# A nanobody against a Ustilaginales MAPEG protein

## The starting interface

The target was a Ustilaginales protein of the MAPEG family (membrane-associated proteins in eicosanoid and glutathione metabolism), and the binder was a 115-residue nanobody. All structures and binding effects described here were computed, not observed.

Target sequence: MSSITERAASFISRVNPLKDPGFAQNAERALHYNYGPVSILAAFAGSHLLLQHRLPMLFYGLDNNVYPRDDLRVNGEKHVASGKITPAQLRRLKRWEAAHYNAVGNLPIFIGAILSLQLAGASNRLINRVAGVYLSARAAFGVLYIAVEDPTLAWARTIAWWTGNITCIYGLVQAAKQLNHGVAAGTTAL

Starting nanobody: EVQLVESGGGLVQTGDSLRLSCAASGSLEDYDAPAWFRQAPGKQRELVARVTANGRTTYADFAKVRFTISRDTAKQTVYLQMSSLRPEDTAVYYCAVNDEFGAYWGQGTQVTVSS

Predicted starting complex, target first:
Amino acid sequence: MSSITERAASFISRVNPLKDPGFAQNAERALHYNYGPVSILAAFAGSHLLLQHRLPMLFYGLDNNVYPRDDLRVNGEKHVASGKITPAQLRRLKRWEAAHYNAVGNLPIFIGAILSLQLAGASNRLINRVAGVYLSARAAFGVLYIAVEDPTLAWARTIAWWTGNITCIYGLVQAAKQLNHGVAAGTTAL
Amino acid sequence: EVQLVESGGGLVQTGDSLRLSCAASGSLEDYDAPAWFRQAPGKQRELVARVTANGRTTYADFAKVRFTISRDTAKQTVYLQMSSLRPEDTAVYYCAVNDEFGAYWGQGTQVTVSS
């Protein structure tokens, strides 16, 4: 009986992270992992999957698989006139579409920044900071773009956009410095 | 703040080999490319070798053939293998890392090469 109870407790401890004796050590080590590639995957998932404007259009029955970019640009006013959606719903769908294309268009500078930092052999801390700030700024940008119609709050979207892109620019500058340590800084500097 | 402790220096003869060690008190993964520098009396401190987190190495011209830098991530230690030592290699050897806020140096270890 006690032997069975001990084996069950040991099993539960192995599968429950809070009961794992090494949990604190594994969590500390995870802070030092290189999250660059996973962050690129997260940015792709956010831009191409979560912000995919075709999902809400499928909900309203508006999706056209033959010419999907034309569903709102060409047919949006027709759908309002036919009563399929309200004018307010059309405006929200257009904001969602704009957020999606902006996220897709912004992805290359982030990929470039992360890959350049990896190539240069930059520290995991720097890579993780660039990735974290970018992903956070893009999440804020997407939410503000879709949810907020108020023109006086448009500055918040602009700040979020620049935060993400300045972070990528900073990452690229740091990668350039790393790649040129022996050339630009001379032999006396790190 | 990371602390760096160099060891393995000493007095050797021309042609001998030495292995210097730099033990870090923290995670080297959080810092830019660890490096070895040296400073001979009356001269400027100069880069000897650097190794990045992904294993890329950079050597000064005098070190390219005779010296090898490596790191052991399990021990958080950076090594400098010095071979075919010459009297002009006599210097204090320093281990260094940096981050976006500054550079961090060890206390140095003396290497003296006699003829």
């Amino acid at each position: 009986m006690s032997s069975i109870t001990e084996r069950a407790a040991s099993f539960i401890s192995r599968v429950n992270p809070l009961k794992d004796p090494g949990f604190a050590q594994n969590a500390e080590r995870a802070l030092h992992y290189n999250y660059g590639p996973v962050s690129i995957l997260a940015a792709f998932a956010g831009s191409h999957l979560l912000l995919q404007h075709r999902l809400p259009m499928l909900f309203y029955g508006l999706d056209n698989n033959v010419y999907p970019r034309d569903d709102l640009r060409v047919n949006g006013e027709k759908h309002v006139a036919s009563g399929k959606i309200t004018p307010a719903q059309l405006r929200r769908l257009k904001r969602w579409e704009a957020a999606h294309y902006n996220a897709v268009g912004n992805l290359p500078i982030f990929i470039g920044a992360i890959l350049s930092l990896q190539l240069a052999g930059a520290s995991n801390r720097l890579i993780n900071r660039v990735a974290g700030v970018y992903l956070s700024a893009r999440a804020a940008f997407g939410v503000l773009y879709i949810a907020v119609e108020d023109p006086t709050l448009a500055w918040a979207r602009t700040i979020a956009w620049w935060t993400g892109n300045i972070t990528c620019i900073y990452g690229l500058v740091q990668a350039a410095k790393q790649l040129n340590h022996g050339v630009a800084a001379g032999t006396t500097a790190l | 703040e990371v602390q760096l402790v160099e060891s393995g220096g000493g007095l050797v003869q021309t042609g001998d080999s030495l292995r210097l060690s730099c033990a870090a008190s923290g995670s080297l993964e959080d810092y830019d490319a660890p490096a070895w520098f040296r400073q001979a009396p009356g001269k400027q401190r100069e880069l000897v070798a650097r190794v990045t987190a992904n294993g890329r190495t950079t050597y000064a011209d005098f070190a390219k053939v005779r010296f090898t830098i490596s790191r052991d991530t399990a021990k958080q230690t950076v090594y400098l293998q010095m071979s075919s030592l010459r009297p002009e290699d006599t210097a204090v050897y320093y281990c260094a890392v940096n981050d976006e806020f500054g550079a961090y140096w060890g206390q140095g270890t003396q290497v003296t090469v006699s003829s």

Residues are numbered sequentially along each chain, not by an antibody scheme. In the starting model, CDR1 reached the target's His32, Asn124, Arg125 and Gln178, while CDR2 lay along its Gln118 to Gly121. In CDR3, Asp99 and Glu100 formed salt bridges with target Arg125 and Arg129. The target's tail, Thr187 to Leu190, rested against framework residues Phe37 and Leu47 and parts of CDR2 and CDR3.

## CDR1 and the acidic tip of CDR3

The mutant combining Thr58Glu, Glu100Asp and Ala103Ser performed on a par with the starting design in silico and was not kept. Asp100 preserved the salt bridge to target Arg129. Glu58, replacing a residue with no stable contact, only grazed target His181 and Gly182, and position 103 still just brushed Leu190.

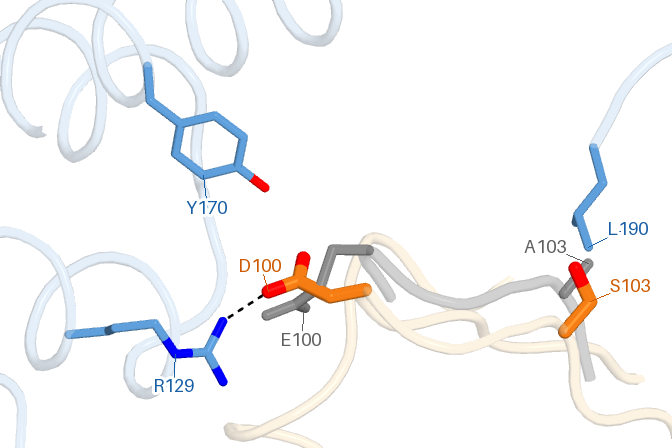
Glu100Asp and Ala103Ser near target Arg129, Tyr170 and Leu190, with old side chains in gray, new ones in orange and target residues in blue. Here and below, any dashes link polar atoms that lie close in one sampled model; the text counts only contacts that most of the models share.

Tyr31Leu underperformed the start in silico, and no reliable binding pose emerged. Tyr31 had only skimmed target Ser123, so its ring may have mattered more for shaping CDR1 than for direct contact.

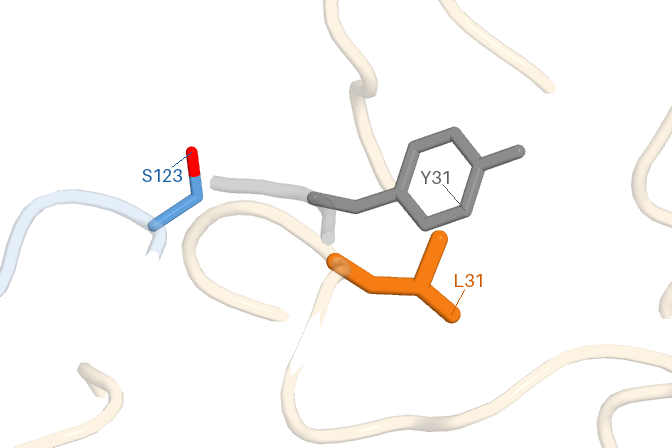
Tyr31Leu beside target Ser123, with the mutant overlaid on the earlier pose.

Ser27Ala, Glu29Tyr and Arg56Lys together also underperformed, with an uncertain placement. Ser27 had rested on target His32, while Glu29 and Arg56 had hydrogen-bonded to the backbone at Asn124 and Ala120. The cost could not be assigned to any one change.

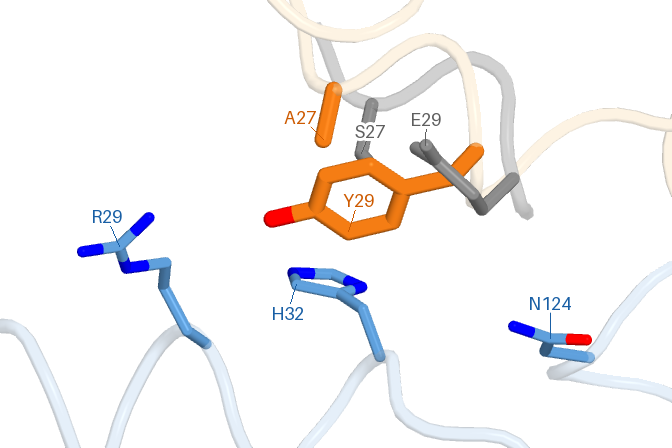
Glu29Tyr and Ser27Ala, overlaid on the earlier pose, near target Arg29, His32 and Asn124.

Pairing Ser27Asn with Glu100Trp gave another mutant that underperformed and could not be placed with confidence. Tryptophan cannot supply the charge that paired with target Arg129, a plausible cause, although the change beside target His32 may have contributed.

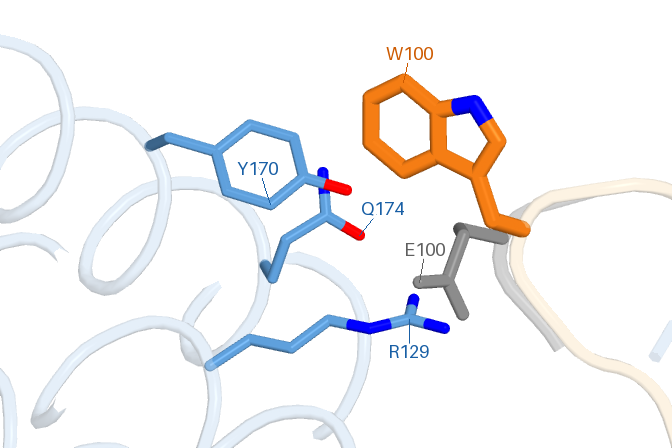
Glu100Trp, overlaid on the earlier pose, near target Arg129, Tyr170 and Gln174.

Ser27Leu made no appreciable difference in silico, and the start remained the current lead. Leucine lay against target His32 as serine had, so the extra aliphatic bulk found no new partner.

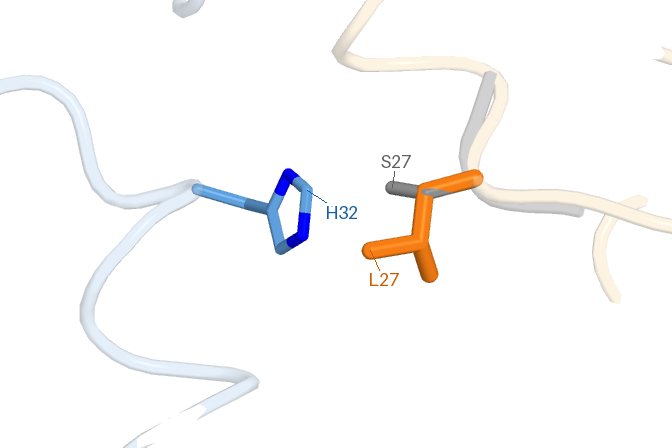
Ser27Leu next to target His32.

Ser27His with Glu100Asp outperformed the start in silico and became the current lead. His27 still touched target His32 but also reached Glu28, packing against it and forming a hydrogen bond. Asp100 held the Arg129 salt bridge. Elsewhere, the binder's Glu29 settled against His32, and its Arg50 lost a bond to the Ala189 backbone. Glu100Asp had appeared earlier in a neutral mutant, so His27 seemed the likelier source of the gain, though it was not tested alone.

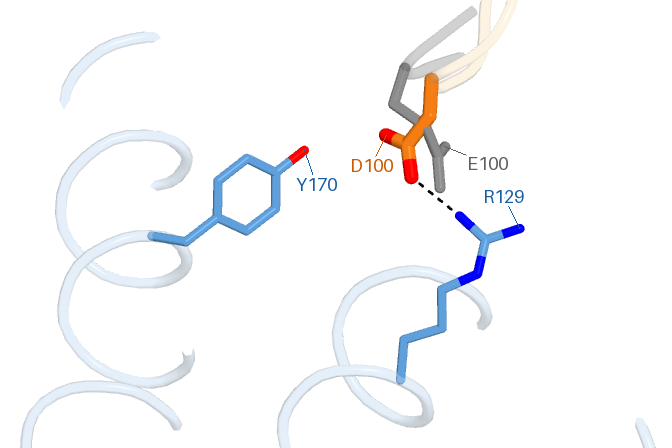
Glu100Asp near target Arg129 and Tyr170.

## CDR1 and CDR2 around the target's central loop

Pro34Ile outperformed the current lead and was carried forward. Neither residue had a lasting contact with the target, but nearby bonds rearranged. The backbone of binder Asp30 bonded to Ser123, Asp32 switched from its side chain to its backbone in bonding Gln178, and Arg50 gained a bond to Gln178. Removing proline's backbone constraint may have let CDR1 settle more favorably.

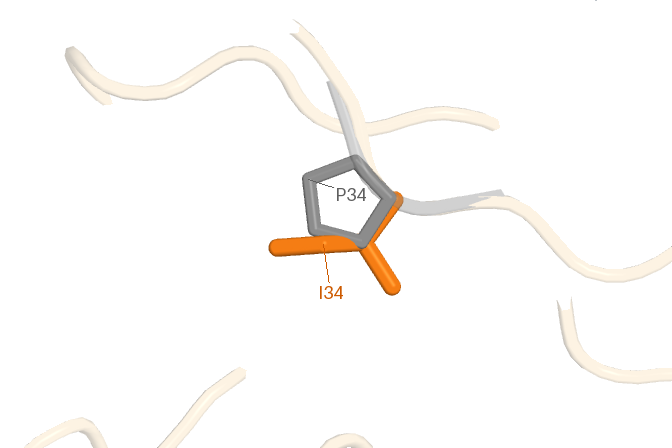
Pro34Ile, with no target residue close enough to be drawn.

His27Phe, Tyr31Phe and Ala53Asn jointly outperformed that design in silico, and this mutant became the current lead. Phe27 gave up the hydrogen bond to target Glu28 but lay across Glu28, Arg29 and His32. Phe31 retained an aromatic ring and the light touch on Ser123.

Asn53 kept alanine's backbone bond with target Gly121, packed against Ala122 and Ser123, and added hydrogen bonds to the Ala122 backbone and Asn124. A small amide suits such an exposed loop, although its share of the gain was not isolated. Binder Glu29 also came to rest on Asn124, while Asp30 lost its backbone bond to Ser123.

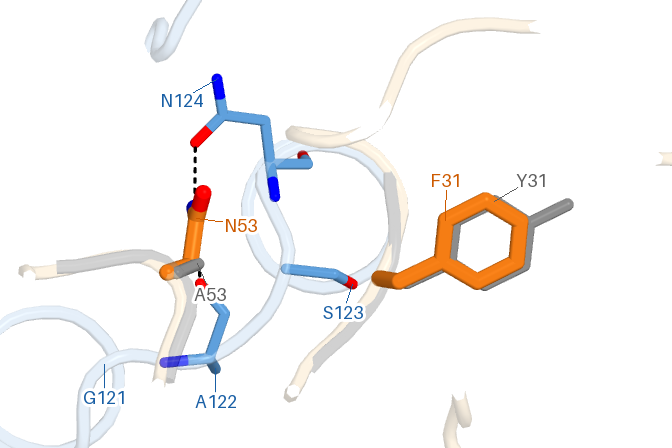
Ala53Asn and Tyr31Phe beside target Gly121, Ala122, Ser123 and Asn124.

Phe31Gln with Asn98Ile underperformed the current lead by a wide margin, leaving no dependable pose. Phe31 had grazed target Ser123, and Asn98 had packed against Leu190. The result was consistent with a need for a ring at position 31, but either change could have been responsible.

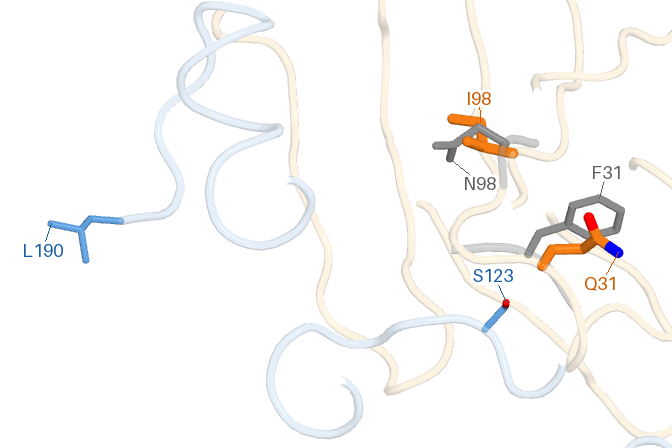
Asn98Ile and Phe31Gln near target Leu190 and Ser123.

Glu29Asp with Asp32Asn roughly matched the current lead and was not adopted. The shorter Asp29 lost a salt bridge to target Arg29 but kept its contacts with Asn124. Asn32 lost the bond to the Ser123 side chain while retaining those to the Ser123 backbone and Gln178. New contacts, including a bond from binder Asn98 to the Leu190 backbone, may have compensated.

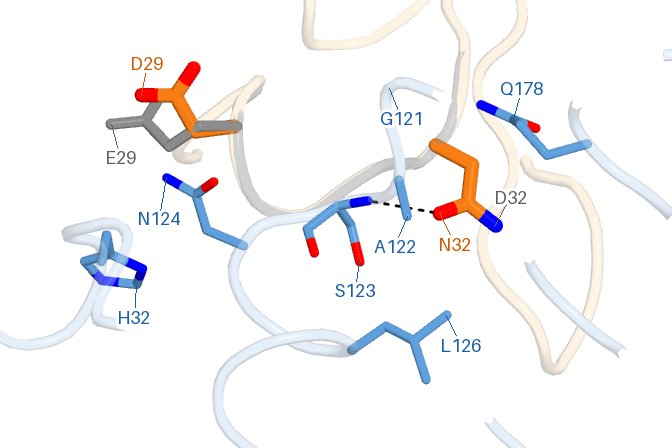
Asp32Asn and Glu29Asp near target His32, Gly121 to Asn124, Leu126 and Gln178.

## The target's tail and the surrounding loops

A mutant carrying Asp32His, Ala35Ser and Val97Asp underperformed sharply in silico. His32 packed against target Ala122, Ser123 and Leu126 but lost the bond to the Ser123 side chain. Positions 35 and 97 no longer brushed Leu190, and the framework lost contacts with Thr187 and Thr188. Polar groups near the hydrophobic Leu190 may have loosened the tail, or Asp97 may have disturbed the base of CDR3.

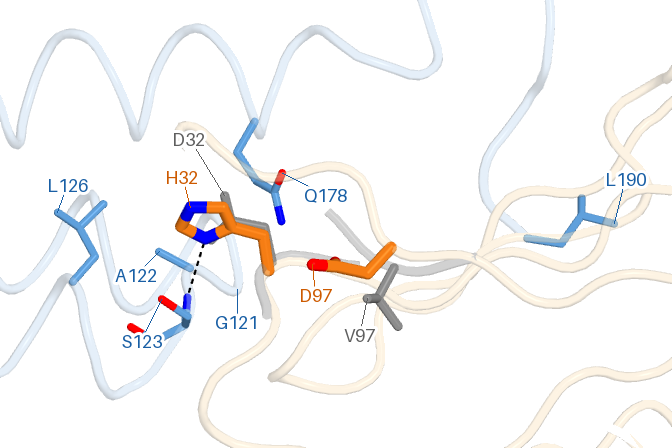
Asp32His and Val97Asp near target Gly121 to Ser123, Leu126, Gln178 and Leu190.

Arg50Phe with Asp100Glu also underperformed heavily. Arg50 had bonded to target Gln178 and lain against His181, whereas phenylalanine, which cannot make that bond, only grazed Val183. Glu100 kept the Arg129 salt bridge but lost aspartate's hydrogen bond to Tyr170 and its packing on Tyr170 and Gln174. The pose shifted, and binder Asp32 lost bonds to Ser123 and Gln178. Because glutamate had been tolerated earlier, Arg50Phe was the stronger suspect.

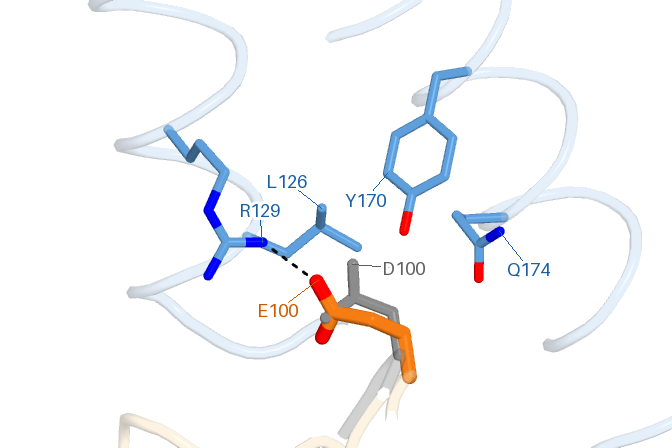
Asp100Glu near target Leu126, Arg129, Tyr170 and Gln174.

The combination of Asp30Ser, Asp32Ser and Thr52Ile underperformed markedly. Ser30 still bonded to target His32 but lost the Arg125 salt bridge. Ser32 merely packed against Ala122 and Ser123, without aspartate's hydrogen bonds, and Ile52 made only glancing contacts where threonine had sat on Gly121. The binder's Arg50 also traded Gln178 for the Ala189 backbone. Erosion of this polar network probably explained the decline.

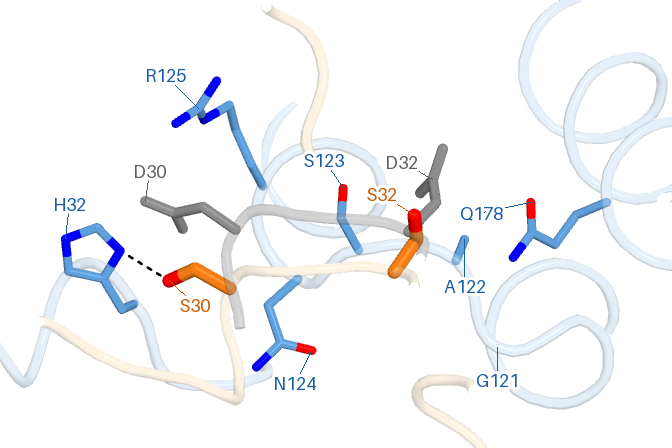
Asp32Ser and Asp30Ser near target His32, Gly121 to Arg125 and Gln178.

On its own, Asn98Leu underperformed the current lead in silico. Leucine still packed against target Leu190, and binder Ala103 and Trp105 joined it there. However, the Asp99 salt bridge to target Arg125 disappeared, as did Arg56's bond to Ala120 and Leu47's packing on Thr187. Asparagine may help position CDR3 in a way that hydrophobic residues cannot.

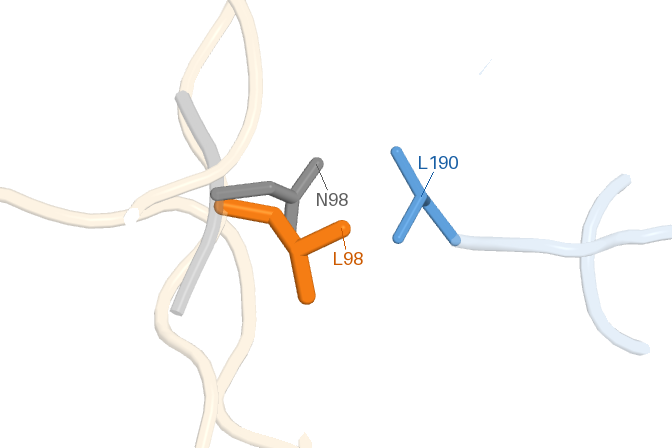
Asn98Leu beside target Leu190.

Glu29Met, Thr52Arg and Arg56Trp underperformed as a set. Arg52 left target Gly121 to bond with the Ala120 backbone and Gln178, and Trp56 exchanged its Ala120 bond for packing on Leu119 and Leu179. Met29, however, lost glutamate's hold on target Arg29 and Asn124, and binder Phe27 came away from its helix, with Leu28 partly taking over. The disruption in CDR1 may have outweighed the new CDR2 contacts.

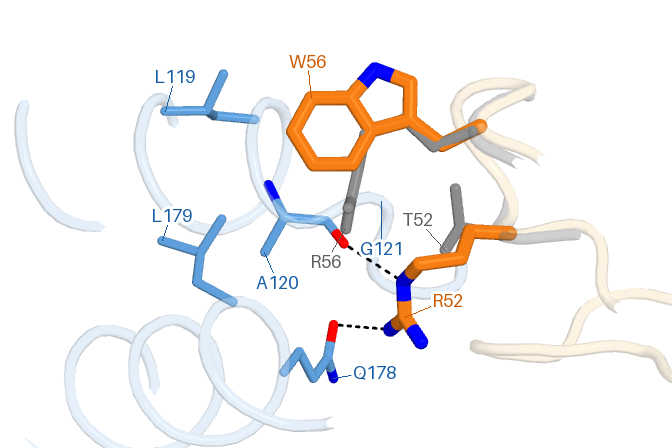
Thr52Arg and Arg56Trp near target Leu119 to Gly121, Gln178 and Leu179.

Ala35Asn, Asn98Phe and Asp100Asn likewise underperformed in silico. None of the new residues kept a stable target contact. Positions 35 and 98 left Leu190, and the uncharged Asn100 lost Arg129, Tyr170 and Gln174. The framework's grip on the tail weakened too, so both charge loss and tail displacement were plausible causes.

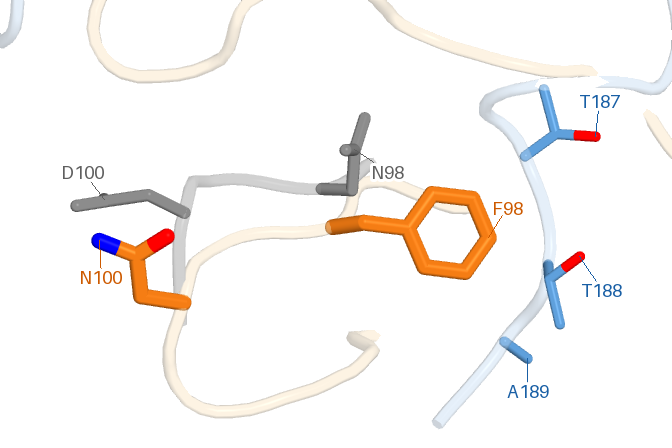
Asp100Asn and Asn98Phe with target Thr187 to Ala189, the earlier binder overlaid on the new pose.

## The complete interface

The best design carried Ser27Phe, Tyr31Phe, Pro34Ile, Ala53Asn and Glu100Asp. It far outperformed the start in silico, and its interface was predicted with confidence.

Final nanobody: EVQLVESGGGLVQTGDSLRLSCAASGFLEDFDAIAWFRQAPGKQRELVARVTNNGRTTYADFAKVRFTISRDTAKQTVYLQMSSLRPEDTAVYYCAVNDDFGAYWGQGTQVTVSS

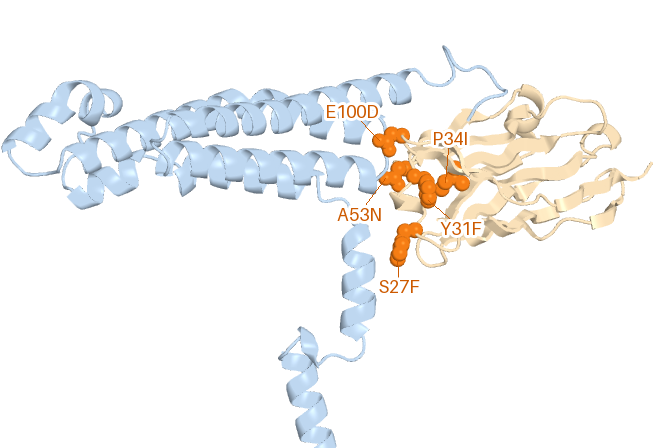
The whole final complex, with the target in pale blue, the binder in pale orange and side chains that differ from the start as orange spheres.

The predictions favor acidic binder residues at 30, 99 and 100, facing target Arg125 and Arg129, and a ring at 27 against the helix bearing Glu28 and His32. Along the target's Gln118 to Asn124, they favor small polar residues: Asp or Asn at 32, Thr52, Asn53 and Asn54. Arg56 and Arg50 supply hydrogen bonds to target Ala120 and Gln178, while an acid at 29 accompanies a backbone bond to Asn124. Binder Phe37, Leu47, Ala96 and Asn98 hold the target's tail. An aromatic residue at 31 and isoleucine at 34 appear to help indirectly.

The clearest changes to avoid, each computed alone, are leucine at 31 or 98. Evidence from combined changes also argues against removing the charge at 30 or 100, replacing Arg50 with an aromatic residue, or placing polar groups at 35 and 97.